Side-chain edits in a minibinder against a type-4 uracil-DNA glycosylase

The target is a type-4 uracil-DNA glycosylase from Comamonadaceae, or possibly one domain of it: MLVEAPRRLYADAAEGVPPQGGWLVLADMPPEVDGRHGEPFAGDAGRLLDNMLRALKLHEGGVPVHLMRLHRGVASGQPGGPRPLDEAFAEHAAALAPRLVLAMGPLAAQGLMQSGEPLGKLRGRVGQAAQLEGVPVVATYHPAYLLRNPVDKGRAWADLCLAAAQQPEAG

The starting binder is a helical miniprotein of 64 residues: MSKKLKEILKKLLELIIFINIPENLQEKVKKEIIKELEEGGEEFESDDDIFKFFEKIVEKVENQ

Modelled complex:
Amino acid sequence: MLVEAPRRLYADAAEGVPPQGGWLVLADMPPEVDGRHGEPFAGDAGRLLDNMLRALKLHEGGVPVHLMRLHRGVASGQPGGPRPLDEAFAEHAAALAPRLVLAMGPLAAQGLMQSGEPLGKLRGRVGQAAQLEGVPVVATYHPAYLLRNPVDKGRAWADLCLAAAQQPEAG
Amino acid sequence: MSKKLKEILKKLLELIIFINIPENLQEKVKKEIIKELEEGGEEFESDDDIFKFFEKIVEKVENQ
């Protein structure tokens, strides 16, 4: 399982805001099956991701938000390419010093929590990333899964509320 | 309206964005949410209960 280097979301709204101390999203976004590679908010799944983050007011720029895109497979060994999760996540996340990690989908959750349990047992609670001491992780469903399984949108929304509760609103 | 009920209302309004309610329905959904909360005086046990309540509101508005 591989990850890309973090990319900042909502950067235009975050003028003058340092990149440290915010949210870090780990997900297969844009999904490999979509025709719009490289754009996390493209397509129906990307629009749902955008709405999920906007519902929490993360688009407003006061709190930095980054995405590390997840890929299936094994590393090619090429410099600058996607890297193994267990090697790269701690390095990139340490540079960002996130206050919370949002893991979307079973691969992200299982990889960060180093657990073989199904997503249904990993979500709905605050966990920890094995690679980052003291940083809470909340697991939830992948946006593309939610498009196919709308019955689970309520559980995903509850997970987002749980994540937001770890981070009191600015004030 | 109680402080707890106002917090539930905030969550219900956030769901308008989360579900991407069509713009032409958003005000109708907001009005119906407020109406039902003021009439019911109910408490919700979980965020899932809040979501289910929201879904019923949207269905009601869509069928009008």

The site is a helical patch on the target, with N51, M52, R54 and A55 in one stretch and K153, G154, R155, W157, A158, L160 and C161 in another. The binder meets it with K11, L15, I17 and F18 from helix 1, and D47, I50 and F51 from helix 3. Every structure and binding outcome here is computed, not measured. Each design is built on and compared with the best so far, called the working design, which at first is the starting binder.

The first edit is F18→W. Binder F18 sits on helix 1, against target M52, K153, W157 and L160. In the prediction, this edit seems to hurt binding, and it is dropped. The binder cannot be placed on the target with confidence, so there are no new contacts to read. Tryptophan is still aromatic and hydrophobic, but its double ring may fit the space less well.

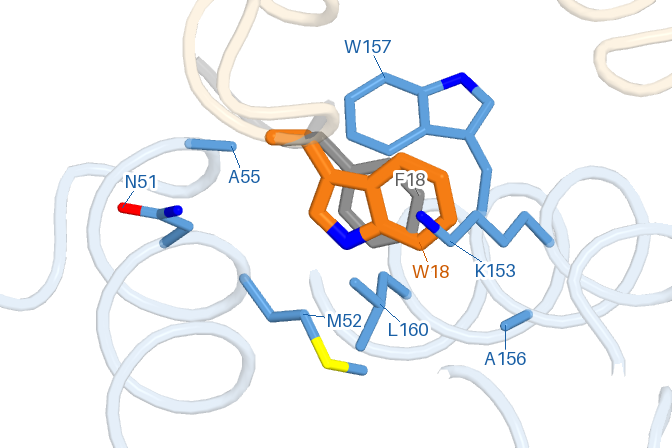
F18→W near target M52, K153, W157 and L160, with the old side chain in gray, the new one in orange and target residues in blue. Each close-up shows one of several predicted models, with close polar atoms joined by dashes; only those that persist from model to model count as bonds in the text.

The next design pairs E14→D with F18→V. Binder E14, one turn from F18, only grazes target A55 and W157. The pair probably leaves the binder holding on less tightly, going by the model, and neither edit is kept. No reliable binding arrangement emerges. Valine may be too short to reach what the phenyl ring touched, but its effect can't be separated from that of the shorter acid at 14.

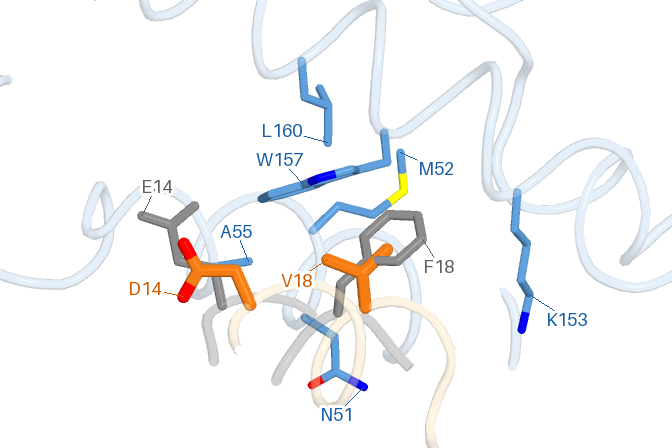
F18→V and E14→D, with target M52, A55, K153, W157 and L160.

L15→M changes a helix 1 leucine that rests on target W157. The thing to know about this edit is that it is predicted to weaken the interaction, so L15 stays. The complex is too uncertain for contacts to explain why. One possibility is that flexible methionine makes a less definite surface for the target's ring than branched leucine does.

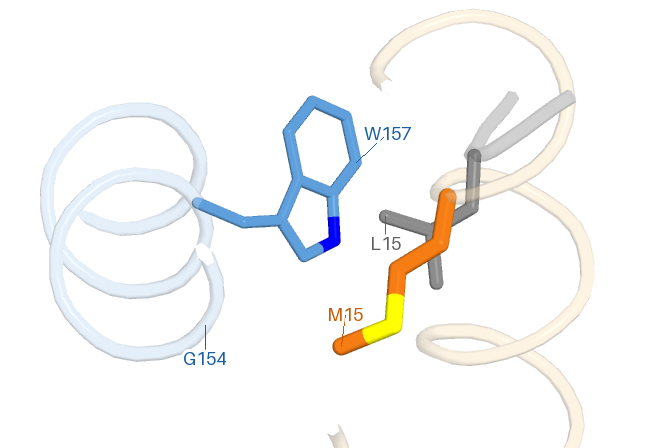
L15→M beside target G154 and W157.

K11→Y is a turn earlier on helix 1, where the lysine also lies against target W157. After this edit, the binder is expected to bind more loosely, and the working design is unchanged. The model finds no dependable placement for the variant. Lysine's bendable hydrocarbon stem can lie along an aromatic ring, and a rigid tyrosine may be unable to follow the same path.

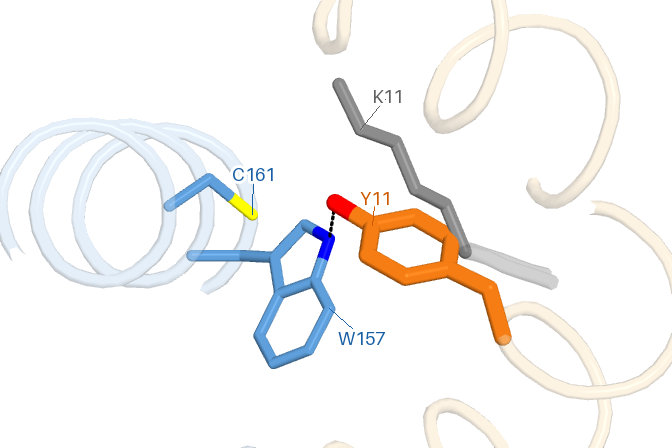
K11→Y next to target W157 and C161.

N20→Y is in the loop after helix 1, where the asparagine brushes target R47 and N51. The edit seems to hurt predicted binding and is set aside. With the binder's position unresolved, no contact accounts for the result, though a bulky ring may simply sit poorly in this loop.

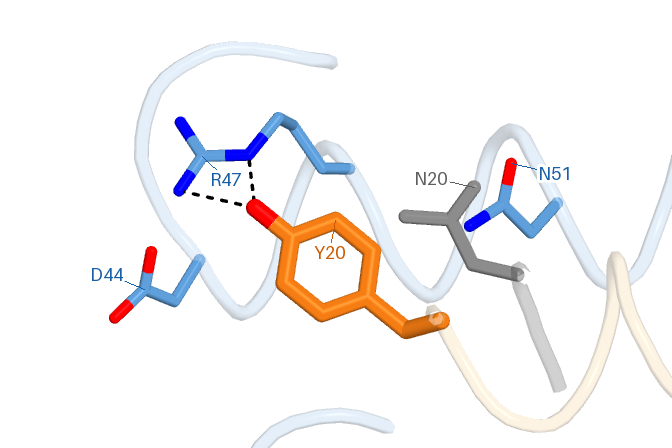
N20→Y with target D44, R47 and N51.

I19→E replaces an isoleucine at the end of helix 1 that hardly reaches target K153. By the prediction, this leaves the binder binding far more tightly, and it becomes the working design. E19 forms a salt bridge with K153, and on helix 3, binder D48 now rests against target G154. The likely reason is that a polar tip gives the lysine's charged amine a partner, which isoleucine cannot do.

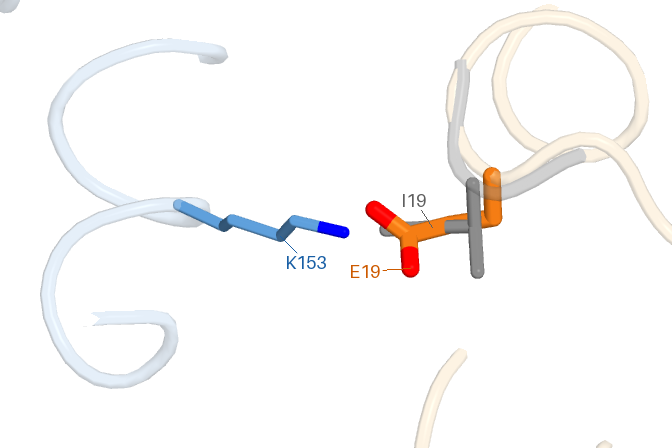
I19→E and target K153.

With E19 in place, the next design combines L15→W and F51→Q. Binder L15 touches target W157, while binder F51 on helix 3 covers target K153, G154 and W157. Together the edits greatly weaken the modelled interaction, and both are discarded. There is no trustworthy complex to inspect. Added bulk at 15 and a lost ring at 51 could each disturb the packing around W157, and this design doesn't tell them apart.

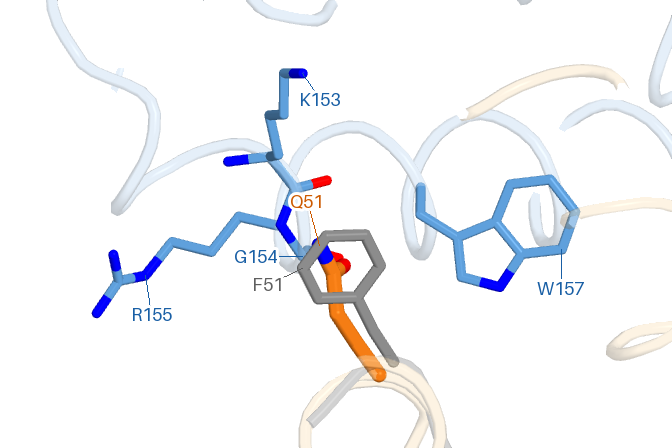
F51→Q, with the variant laid onto the earlier design's pose, near target K153, G154, R155 and W157.

K11→F edits a lysine that now touches both W157 and C161 on the target. Afterward, the binder is predicted to bind much more loosely, so K11 remains. Again the binder has no clear placement. Since tyrosine also lost ground here, the trouble is probably the stiff ring or the missing charge, more than tyrosine's hydroxyl.

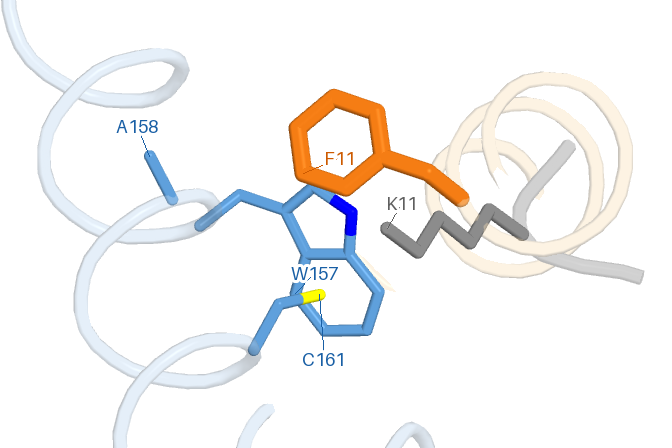
K11→F alongside target W157, A158 and C161.

E14→S and E19→Q come together on helix 1. In the working design, E14 leans on target W157 and E19 holds the salt bridge to target K153. The pair seems to help computed binding, and both edits are carried forward. S14 sits against target A55, and Q19 hydrogen bonds to K153. Binder F18 also gains contact with K153, while binder D48 eases off target G154. A neutral partner appears to be enough for the lysine, and a small residue may fit well beside A55, but neither edit can take the credit alone.

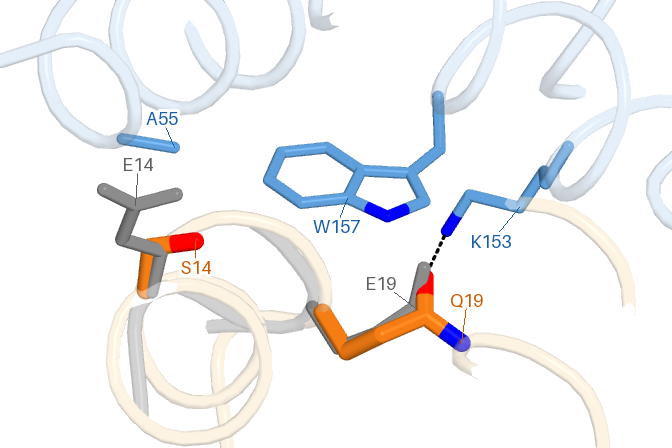
E14→S and E19→Q, with target A55, K153 and W157.

D48→S changes a helix 3 aspartate that only skims target G154 and R155. The prediction has the binder binding about as tightly as before, and the working design keeps D48. The serine makes no lasting contact with the target, although binder S14 picks up a hydrogen bond to the backbone of target A55. Presumably the aspartate contributes little, so little is lost with it.

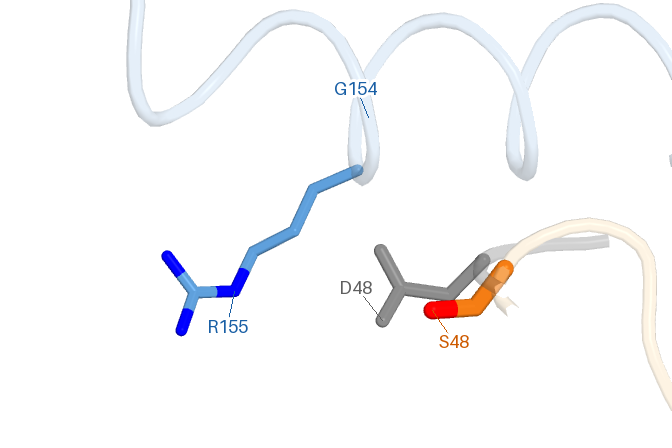
D48→S near target G154 and R155.

F18→H alters the ring that lies among target M52, K153, W157 and L160. The thing to know here is that the predicted interaction gets much weaker, so F18 is retained. Histidine touches target M52, A55 and W157 but not K153 or L160, and binder Q19 loses its hydrogen bond to K153. A smaller, more polar ring is probably a poor match for this largely hydrophobic spot.

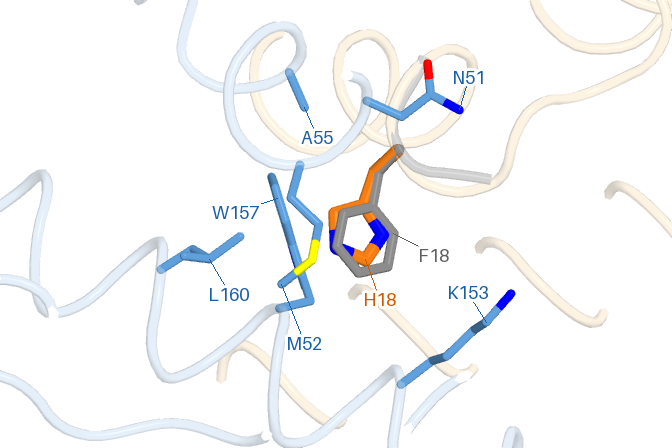
F18→H among target M52, A55, K153, W157 and L160.

D48→E adds one methylene to the aspartate at the fringe of target G154 and R155. After this edit, the binder is expected to bind tighter, and E48 joins the working design. Glutamate settles against both residues, and binder S14 hydrogen bonds to the backbone of target A55. That bond also appeared with serine at 48 without any gain, so the longer reach is the likelier explanation. An acid near R155 may be electrostatically favorable too, though no salt bridge is seen.

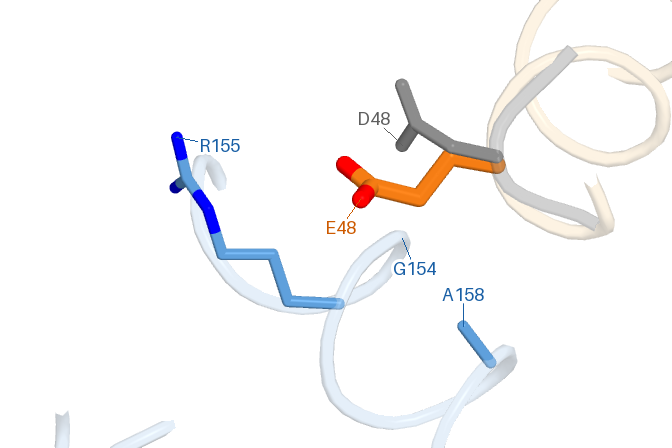
D48→E with target G154, R155 and A158.

The next design makes S14→F and E48→D. Binder S14 touches target A55 and bonds to its backbone, and binder E48 lies on target G154 and R155. The pair seems to hurt modelled binding badly and is not kept. F14 contacts target A55 and K57 but has no hydroxyl for the hydrogen bond, and D48 has no stable contact. Binder D47 and I50 gain contact with target W157, while D47 leaves target C161. Going back to aspartate undoes the previous gain, and the size of the drop suggests that bulk at 14 adds a cost of its own.

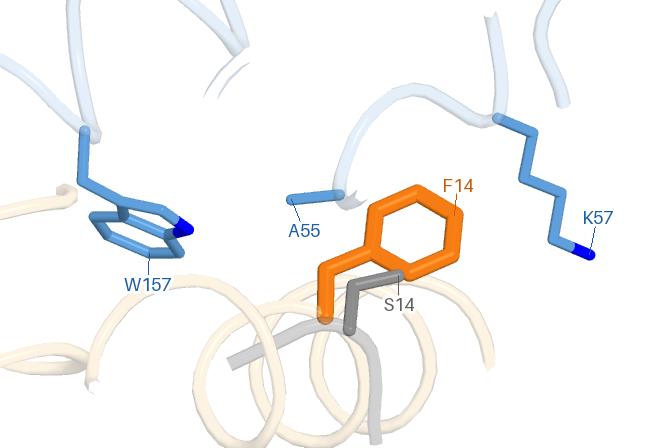
S14→F beside target A55, K57 and W157.

N20→D puts a charge on the loop asparagine, which now just grazes target N51. In the model, this probably leaves the binder binding just as tightly, so N20 stays. D20 does form a salt bridge with target R47. A charge pair at the edge of an interface competes with water, which may be why this one brings no net benefit.

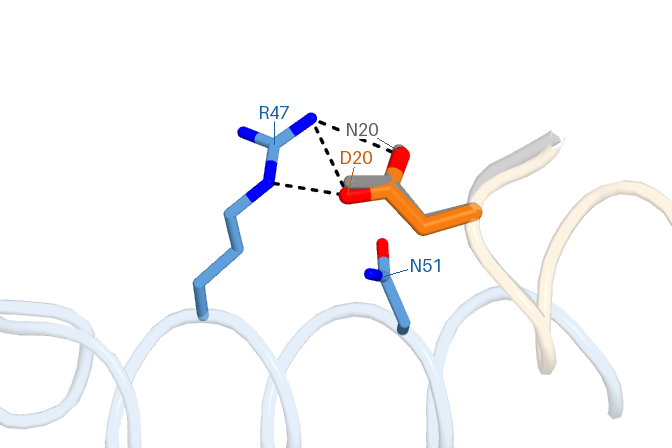
N20→D near target R47 and N51.

F51→N replaces the helix 3 ring that spans target K153, G154 and W157. This edit weakens the computed interaction and is dropped. Of those three residues, the asparagine reaches only G154. Binder Q19 loses its hydrogen bond to K153, and binder I17 gains a contact with target N51. The phenyl ring probably provides a broad nonpolar cover that a short amide cannot.

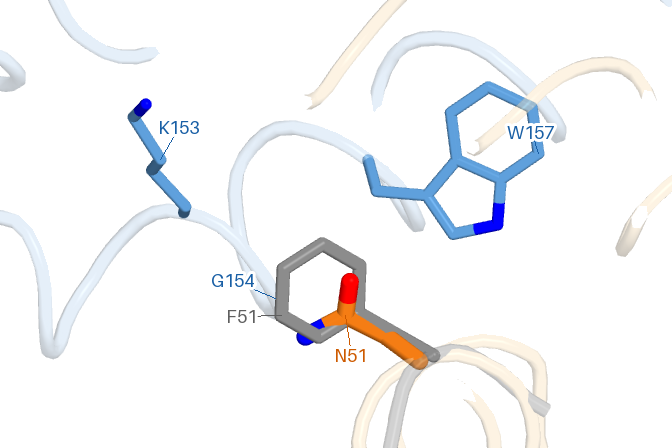
Binder F51→N with target K153, G154 and W157.

I17→P changes a helix 1 isoleucine lying against target R54 and A55. After the edit, the binder is predicted to bind more loosely, and I17 is kept. Proline touches the same two residues, yet the hydrogen bond from binder Q19 to target K153 is gone. Proline lacks the backbone NH that a helix uses, so it may distort the end of helix 1 and shift its neighbors.

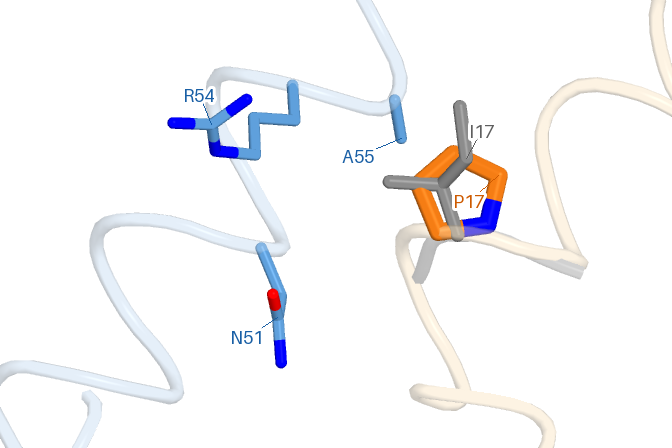
I17→P next to target N51, R54 and A55.

F18→W is then paired with D47→M. In the working design, F18 contacts target M52, A55, W157 and L160, and D47 on helix 3 contacts target A158 and C161. The combination seems to hurt predicted binding severely, and neither edit goes forward. Both new side chains keep those contacts, with W18 adding target A156 and M47 adding W157. However, binder S14 and Q19 lose their hydrogen bonds, and binder K11 comes away from target C161. The larger residues may be pushing the rest of the interface out of place. That fits the earlier result for tryptophan alone, while methionine's share is unknown.

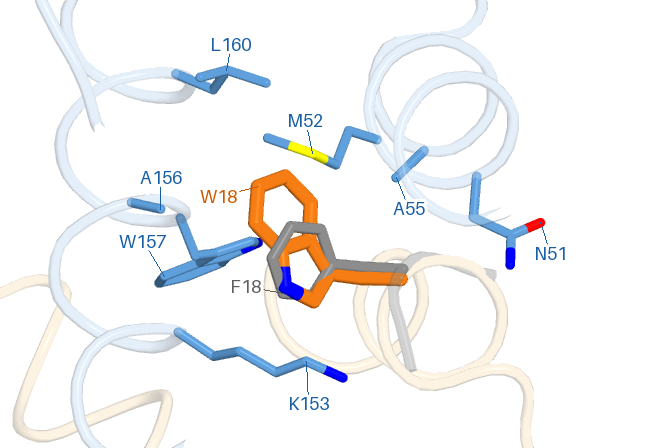
F18→W among target M52, A55, A156, W157 and L160.

F18→P takes the same phenyl ring away from target M52, A55, W157 and L160. It probably leaves the binder binding far less tightly, according to the model, and the working design stands. No convincing complex is predicted. Proline likely costs twice here, by vacating the hydrophobic spot and by straining the helix.

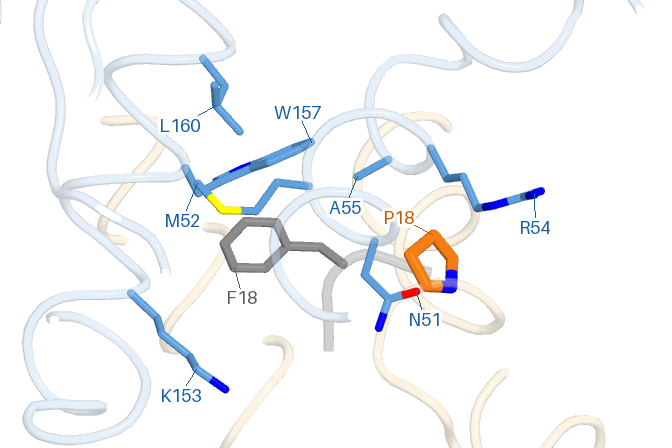
F18→P with target M52, A55, K153, W157 and L160.

The best design overall is the one produced by D48→E. Relative to the start it carries E14→S, I19→Q (by way of glutamate) and D48→E, and it is predicted to bind far better, with a confidently modelled interface. Its sequence is: MSKKLKEILKKLLSLIIFQNIPENLQEKVKKEIIKELEEGGEEFESDEDIFKFFEKIVEKVENQ

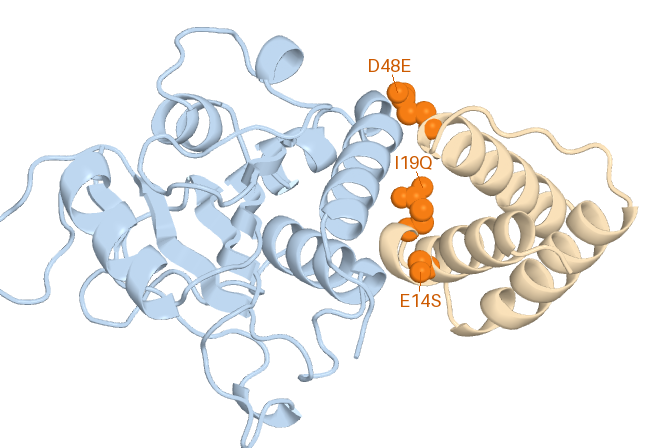
The whole final complex, with the target in pale blue, the binder in pale orange and the side chains that differ from the start as orange spheres.

Against this target, the predictions favor a closely fitted nonpolar core around target W157. On the binder, that means phenylalanine at 18, also reaching target M52, A55 and L160, and phenylalanine at 51, also covering target K153 and G154. Binder L15 and K11 complete the packing on W157. At the sides, binder I17 lies on target R54 and A55, and binder D47 on target A158 and C161, though D47 is never edited alone.

Around that core, the predictions favor polar residues of suitable length. Binder position 19 needs a partner for target K153, either glutamate or, alongside serine at 14, glutamine. That small serine can bond to the backbone of target A55, and glutamate at 48 reaches target G154 and R155 better than aspartate or serine does. The things to avoid are aromatic rings at 11 and probably 14, methionine at 15, tyrosine at 20, proline in this part of helix 1, a small polar residue at 51, and the larger, smaller or more polar replacements tried for F18.